# Side-chain changes in a minibinder against a putative viral tail protein

A binder at this site faced a chemically mixed surface, where strands and loops placed acidic, neutral polar and hydrophobic side chains close together. Covering the hydrophobic groups risked taking water away from their polar neighbours, which would then need new partners. The target was a putative tail protein from a viral metagenome, or possibly one domain of it, and the binder was a helical protein of 73 residues.

Target sequence: MPQAGIEVPDIGARVYHSASQVIPHIATTTLAFNSERWDTDTIHDLVINNSRLTCKTAGKYLISASVEWAPNAVGYRQLVLFLNGGINIAMVNPNANAIATTRITISTVYNLAINDYVEVLAYQTSGGNLNINPAGNWTPEFMIQRIG

Starting binder: DRARERARRVREALAAGQAALDRGEDPQAVYIRLRQLLPQEEIEALKGEDPDAFRELVAFGKEVKRRMAERRQ

Backbone model:
């Protein structure tokens, strides 16, 4: 018999970084996230390997990141959702916005086993160092939510 | 030396952070301020130089998370 009032567990995290991060020209860089909006399943540690969101409850997860690059009109910008330090599970690489800042959201759904972890890689071809600066509630943001 | 000075600065920053938490300041604001004083490269250096001070920093991060969860009820 089904039980009335069964709640779906809230399993997820949303993290951000509170300082500028320099991304060198043509050098893949793992983004750091030193701060949390929430974490309901010990998915993230503020200090140890804070670039990672680590699965603690197996399942299918919506995984997303949102990044705004400092203004620059040259080349392209890339974000990657990166599994276990070796596997690309999502990738996006638009050309730089010539008129406004370049803002990118990347998302996927992926089946994660316990201890699988995901990171965000950033890459850009502007010709020099380019910052990801913290702002508002949208950059840089990295989140994971179990959906099944 | 440089290692001892870094560990002292870290412990001073942790003590100030704990005092701010004890006064009831917003745990997220306290942690952000601490990390402005202790950039990631300082923390990585500390890990190898003084594991005890590093563990104190990790424990402080966990305390901040605990207090953030309490404020959310």
């Amino acid at each position: 018999m089904p039980q009335a009032g069964i709640e779906v567990p809230d399993i997820g995290a949303r993290v951000y970084h509170s300082a500028s991060q320099v991304i060198p020209h043509i050098a893949t860089t793992t983004l750091a996230f030193n701060s949390e909006r929430w974490d309901t399943d010990t998915i993230h540690d503020l200090v140890i390997n804070n670039s990672r969101l680590t699965c603690k409850t197996a399942g299918k997860y919506l995984i997303s990141a949102s990044v705004e690059w400092a203004p620059n009109a040259v080349g392209y910008r890339q974000l990657v959702l990166f599994l276990n330090g070796g596997i690309n599970i999502a990738m996006v690489n638009p050309n730089a916005n010539a008129i406004a800042t370049t803002r990118i959201t990347i998302s996927t759904v992926y089946n994660l086993a316990i201890n699988d972890y995901v990171e965000v890689l950033a890459y850009q071809t502007s010709g020099g160092n380019l910052n990801i600066n913290p702002a508002g509630n949208w950059t840089p943001e990295f989140m994971i939510q179990r959906i099944g | 030396d440089r290692a001892r000075e870094r560990a002292r600065r870290v412990r001073e920053a942790l003590a100030a952070g704990q005092a701010a938490l004890d006064r009831g300041e917003d745990p997220q604001a306290v942690y952000i301020r601490l990390r402005q004083l202790l950039p990631q490269e300082e923390i990585e250096a500390l890990k190898g130089e003084d594991p005890d001070a590093f563990r104190e920093l990790v424990a402080f991060g966990k305390e901040v998370k605990r207090r953030m969860a309490e404020r959310r009820q």

All structures and binding effects were computed rather than measured, and may be mistaken. The starting design could not be placed on the target with confidence. Each mutant was made from, and compared with, the best design so far.

## 1. Q28L

The Q28L mutant was predicted to bind less avidly than the starting design and was set aside. The change replaced an amide in the binder's second helix with a hydrophobic branch. Neither design had a reliable binding mode, so contacts could not explain the difference.

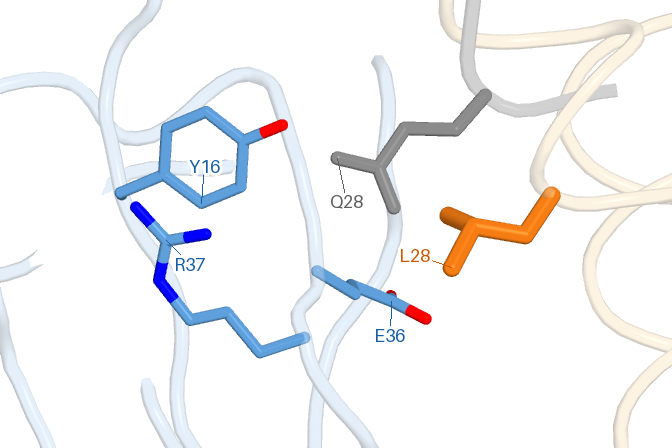
Q28L near target Tyr16, Glu36 and Arg37, with the old side chain gray, the new one orange and target residues blue. Here and below, any dashes link polar atoms that lie close in one sampled model; only those that persist from model to model count as bonds in the text.

## 2. Q40E

Q40E was a keeper, with better predicted binding. A credible complex appeared, in which Glu40, in the binder's third helix, lay against target His17 and Ala32 and hydrogen-bonded to target Asn50. Glutamate has nearly the shape of glutamine, so its charge or its stronger hydrogen-bond acceptance probably made the difference.

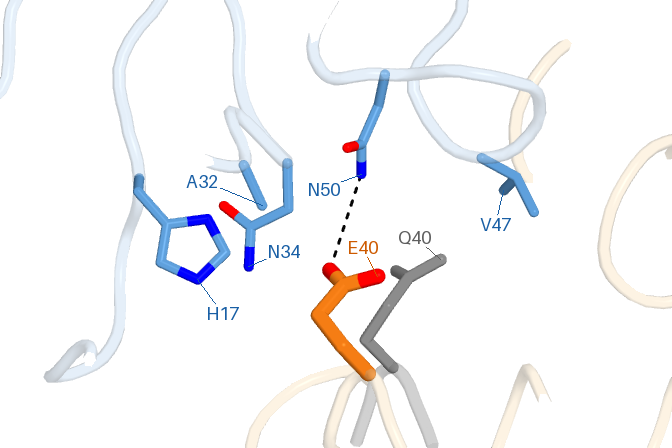
Q40E with target His17, Ala32 and Asn50.

## 3. I32H

After I32H, the modelled binder held the target about as tightly as the best design so far, and isoleucine was retained. Ile32, in the binder's second helix, had rested against target Ser18. Histidine kept that contact, leaned on target Tyr16 and hydrogen-bonded to both Tyr16 and target Ser35. These additions brought no evident gain, perhaps because desolvating the imidazole offset them.

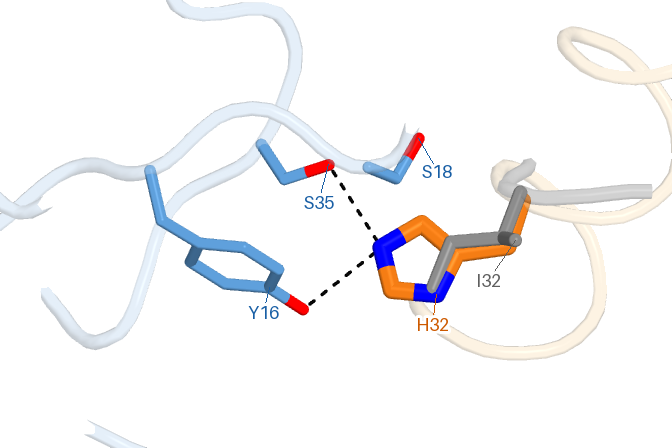
I32H with target Tyr16, Ser18 and Ser35.

## 4. V58I

With V58I applied, predicted binding was reduced, and the change was discarded. Val58, in the binder's fourth helix, sat against Val47 and Ile48 in a target loop. Isoleucine touched the same residues, so its extra carbon found no new partner and may have crowded the fit.

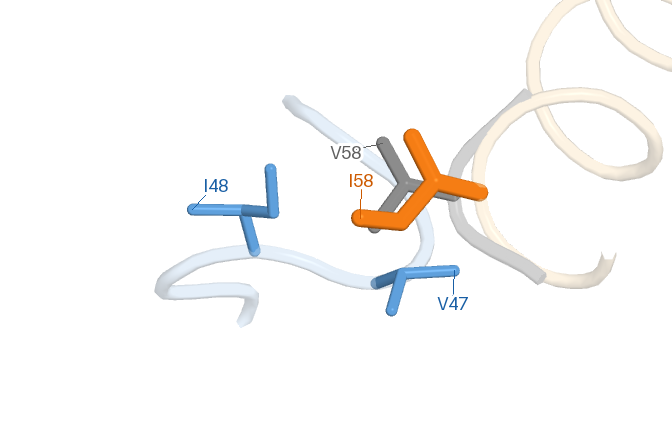
V58I with target Val47 and Ile48.

## 5. K65D

Had K65D gone ahead, the best design so far was expected to remain by far the better binder. Lys65, in the binder's fourth helix, formed salt bridges with target Glu36 and Asp39, lay against them and target Leu46, and hydrogen-bonded to the backbone of target His44. Aspartate left no dependable complex, plausibly because it brought a short, negative side chain to an acidic patch.

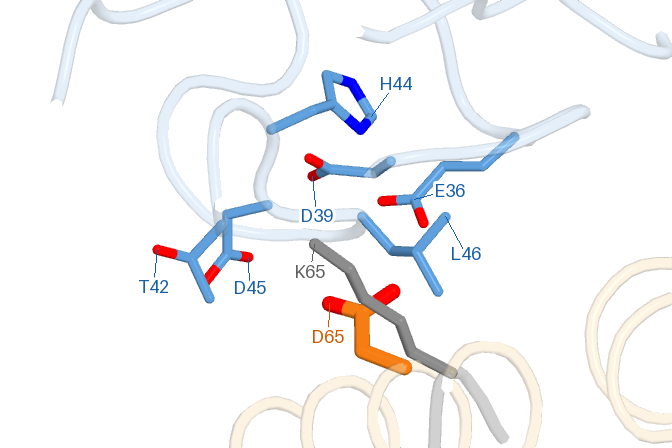
K65D with target Glu36, Asp39, His44 and Leu46.

## 6. K65I

The K65I mutant was predicted to bind much less avidly than the best design so far and was rejected. It too lacked a reliable placement. Isoleucine carries no charge, so repulsion alone could not account for the losses at binder position 65. The missing ammonium group was a likelier common cause.

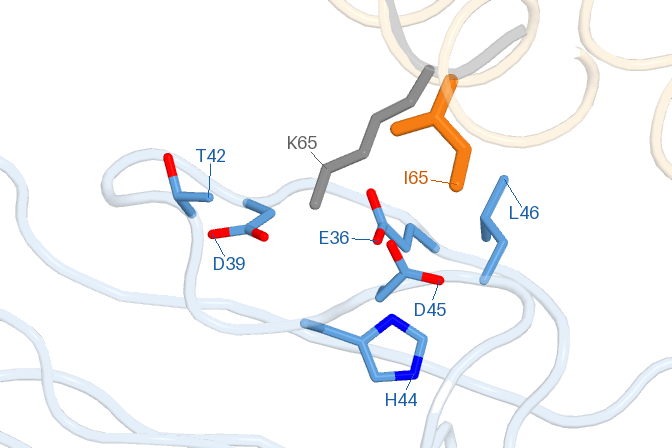
K65I, overlaid on the earlier design's pose, with target Glu36, Asp39, His44 and Leu46.

## 7. Y31N

Y31N was a keeper, with a large gain in predicted binding, and joined Q40E in the best design so far. Tyr31, in the binder's second helix, had lain against target Leu46. Asparagine gave up that contact and instead hydrogen-bonded to target Ser35 and the backbone of target Asn34. A small amide, able to donate and accept hydrogen bonds, apparently suited this strand better than a bulky ring.

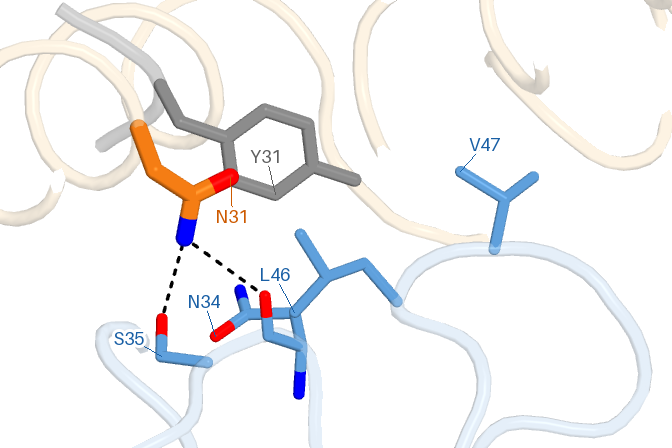
Y31N with target Asn34, Ser35 and Leu46.

## 8. E40V

After E40V, the binder's predicted hold was far looser than that of the best design so far, and the change was dropped. No trustworthy binding mode remained. Valine could not reproduce the hydrogen bond from binder Glu40 to target Asn50, and was probably too short to fill the same space beside target His17 and Ala32.

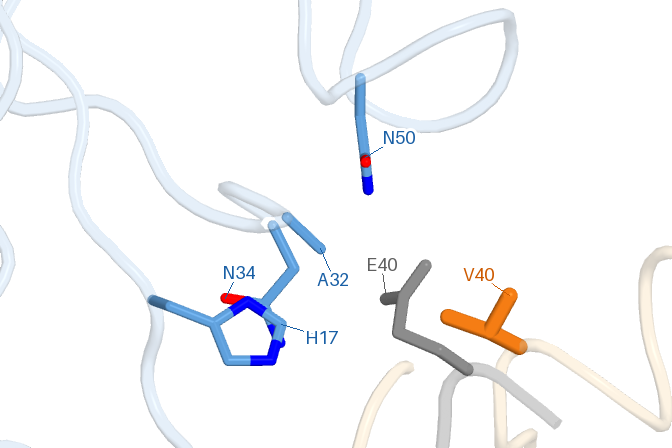
E40V with target His17, Ala32 and Asn50.

## 9. E40Q

With E40Q applied, predicted binding was sharply reduced, so glutamate stayed. The binder's original glutamine still touched target Ala32 and hydrogen-bonded to target Asn50, but no longer reached target His17. That hydrogen bond was thus apparently insufficient. The carboxylate itself seemed to matter, possibly through attraction to the histidine, although no salt bridge was modelled.

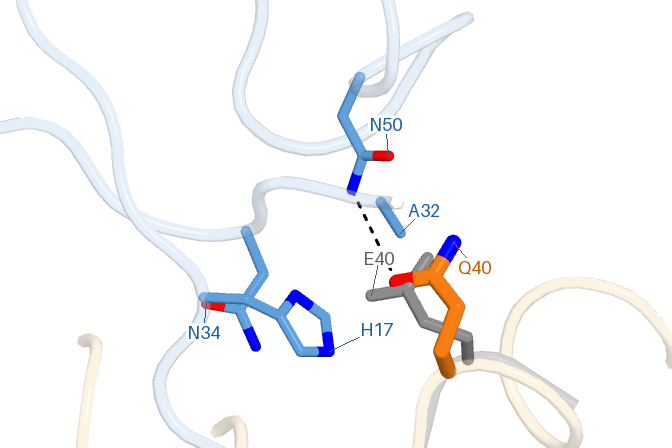
E40Q with target His17, Ala32 and Asn50.

## 10. N31L

Had N31L been adopted, the best design so far would have been much the stronger predicted binder. Leucine traded the hydrogen bonds to target Asn34 and Ser35 for hydrophobic contact with target Leu46 and Val47. Elsewhere, binder Gln28, Ile32 and Glu40 lost contact with target Tyr16, Ser18 and Ala32, respectively. This suggested that Asn31 helped position the binder as a whole.

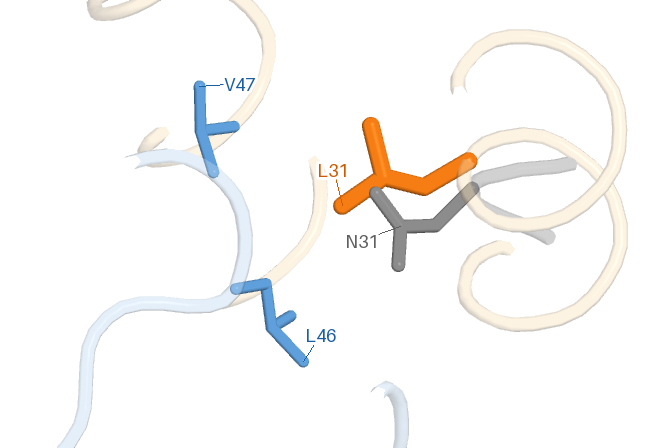
N31L with target Leu46 and Val47, the old binder overlaid on the new pose.

## 11. V58L

The V58L mutant was expected to bind less avidly than the best design so far and was not kept. Leucine met target Val47 and Ile48, just as valine had. The contacts did not explain the loss, but two differently branched, larger residues had now both fallen short, suggesting limited room at binder position 58.

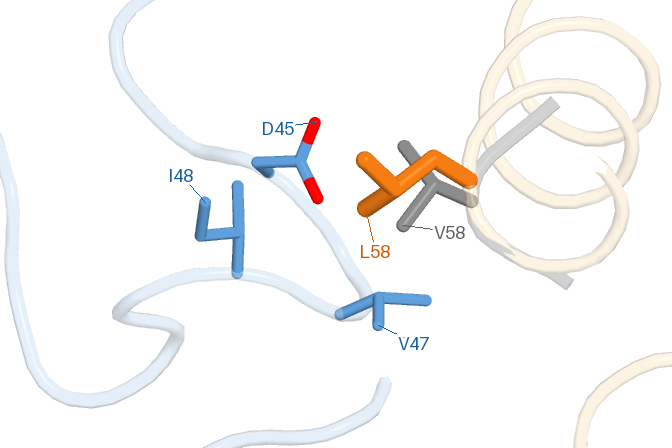
V58L with target Asp45, Val47 and Ile48.

## 12. N31D

N31D was one to drop, with far worse predicted binding. The mutant could not be positioned reliably. Aspartate matches asparagine in size but lacks its side-chain donor, which the binder may have needed for the backbone of target Asn34. Its charge could also have been unwelcome near target Glu36.

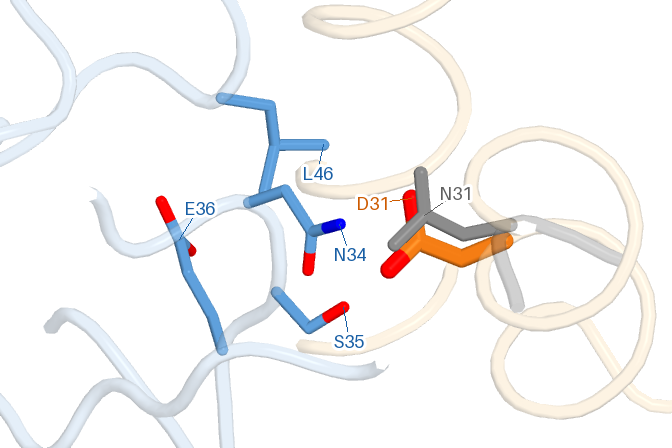
N31D, overlaid on the earlier design's pose, with target Asn34, Ser35 and Glu36.

## 13. R35M

After R35M, the binder was expected to hold on far more loosely than the best design so far, and arginine was retained. Arg35, in the binder's second helix, lay along target Asn34 and hydrogen-bonded to the backbone of target Leu46. Methionine preserved only the Asn34 contact, implying that the guanidinium group supplied something a long, flexible chain alone could not.

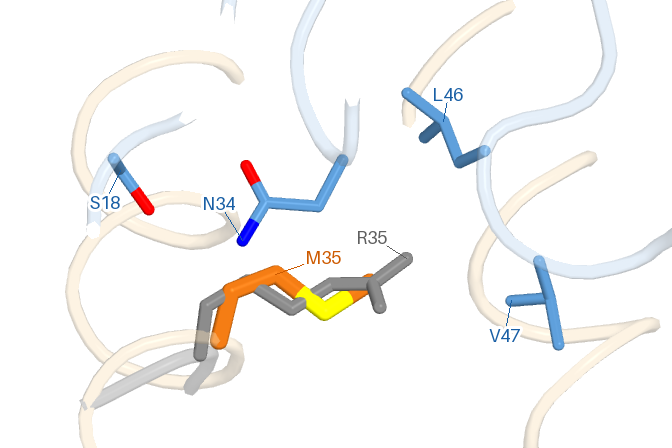
R35M with target Asn34 and Leu46.

## 14. N31Q

With N31Q applied, computed binding was greatly reduced, and the change was discarded. No convincing complex formed, although glutamine offered the same amide as binder Asn31. Its extra methylene presumably carried that group out of register with target Asn34 and Ser35, so length appeared to matter as well as chemistry.

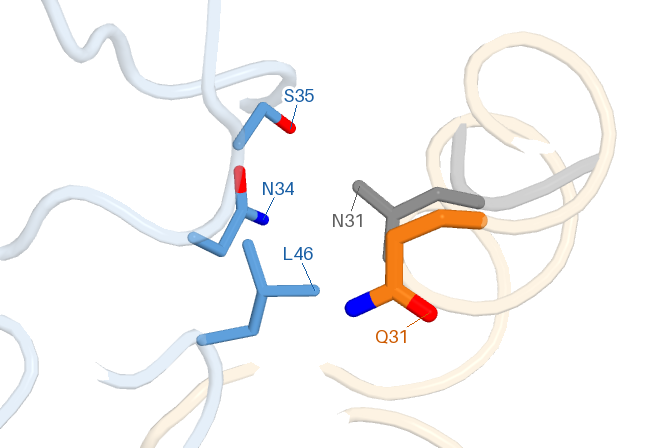
N31Q with target Asn34, Ser35 and Leu46.

## 15. K65L

Had K65L gone ahead, the best design so far would have remained far superior in predicted binding. The mutant had no dependable placement. Leucine might have imitated the hydrocarbon stem of binder Lys65 against target Leu46, but could neither pair with target Glu36 and Asp39 nor donate to the backbone of target His44.

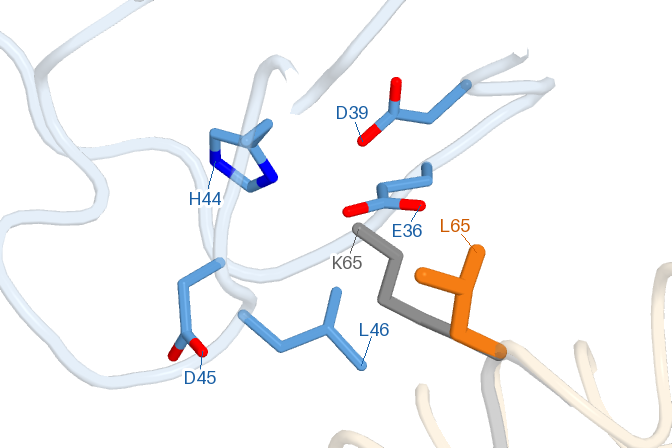
K65L, overlaid on the earlier design's pose, with target Glu36, Asp39, His44 and Leu46.

## 16. I32H

The I32H mutant, now made alongside Asn31, was predicted to bind more avidly than the best design so far and was kept. Binder His32 retained isoleucine's contact with target Ser18, and both touched and hydrogen-bonded to target Tyr16. Binder Gln36 gained contact with Ser18, and binder Arg72 gained a hydrogen bond to the backbone of target Asp39. Binder Lys65 no longer lay against Asp39 but kept the salt bridge.

The same change had made no evident difference with Tyr31 in the binder. Asn31 may have seated the helix so that histidine could contribute.

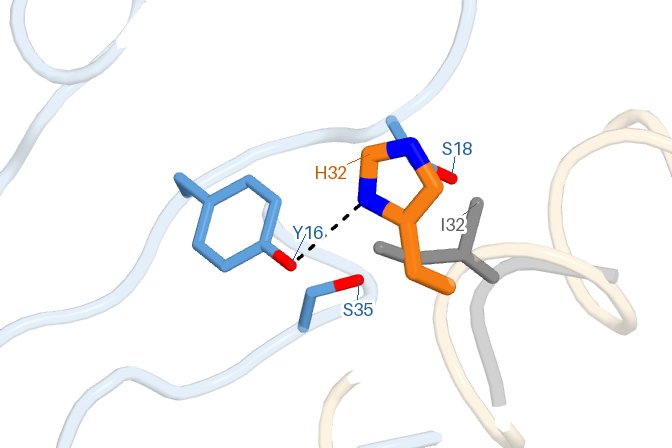
I32H with target Tyr16, Ser18 and Ser35.

## The best design and what the target favored

The best design overall was Y31N+I32H+Q40E. It had a confidently modelled interface and was predicted to bind far better than the starting design.

Final binder: DRARERARRVREALAAGQAALDRGEDPQAVNHRLRQLLPEEEIEALKGEDPDAFRELVAFGKEVKRRMAERRQ

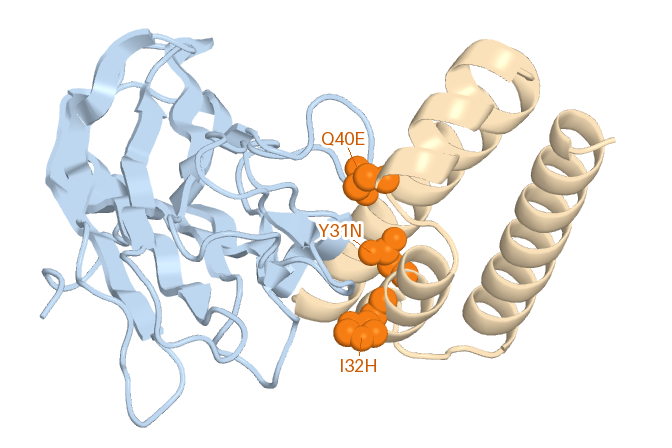
The final complex, with the target pale blue, the binder pale orange and side chains that differ from the start as orange spheres.

The predictions favored precisely matched polar groups around a small hydrophobic contact. On the binder, they called for a short, neutral amide at position 31 facing target Asn34 and Ser35, arginine at 35 for the backbone of target Leu46, glutamate at 40 beside target His17 and Asn50, and lysine at 65 for target Glu36 and Asp39. With Asn31 present, they also preferred histidine at 32 against target Tyr16.

Binder Phe54, Leu57, Val58 and Val64 covered the target's stretch from Leu46 to Ile48, while binder Lys62 paired with target Asp45. Of these, only position 58 was varied, and compact valine fared best. The predictions argued against enlarging that valine, lengthening or charging Asn31, neutralizing Glu40, reversing the charge of Lys65, or giving binder positions 31, 35, 40 or 65 a hydrophobic side chain.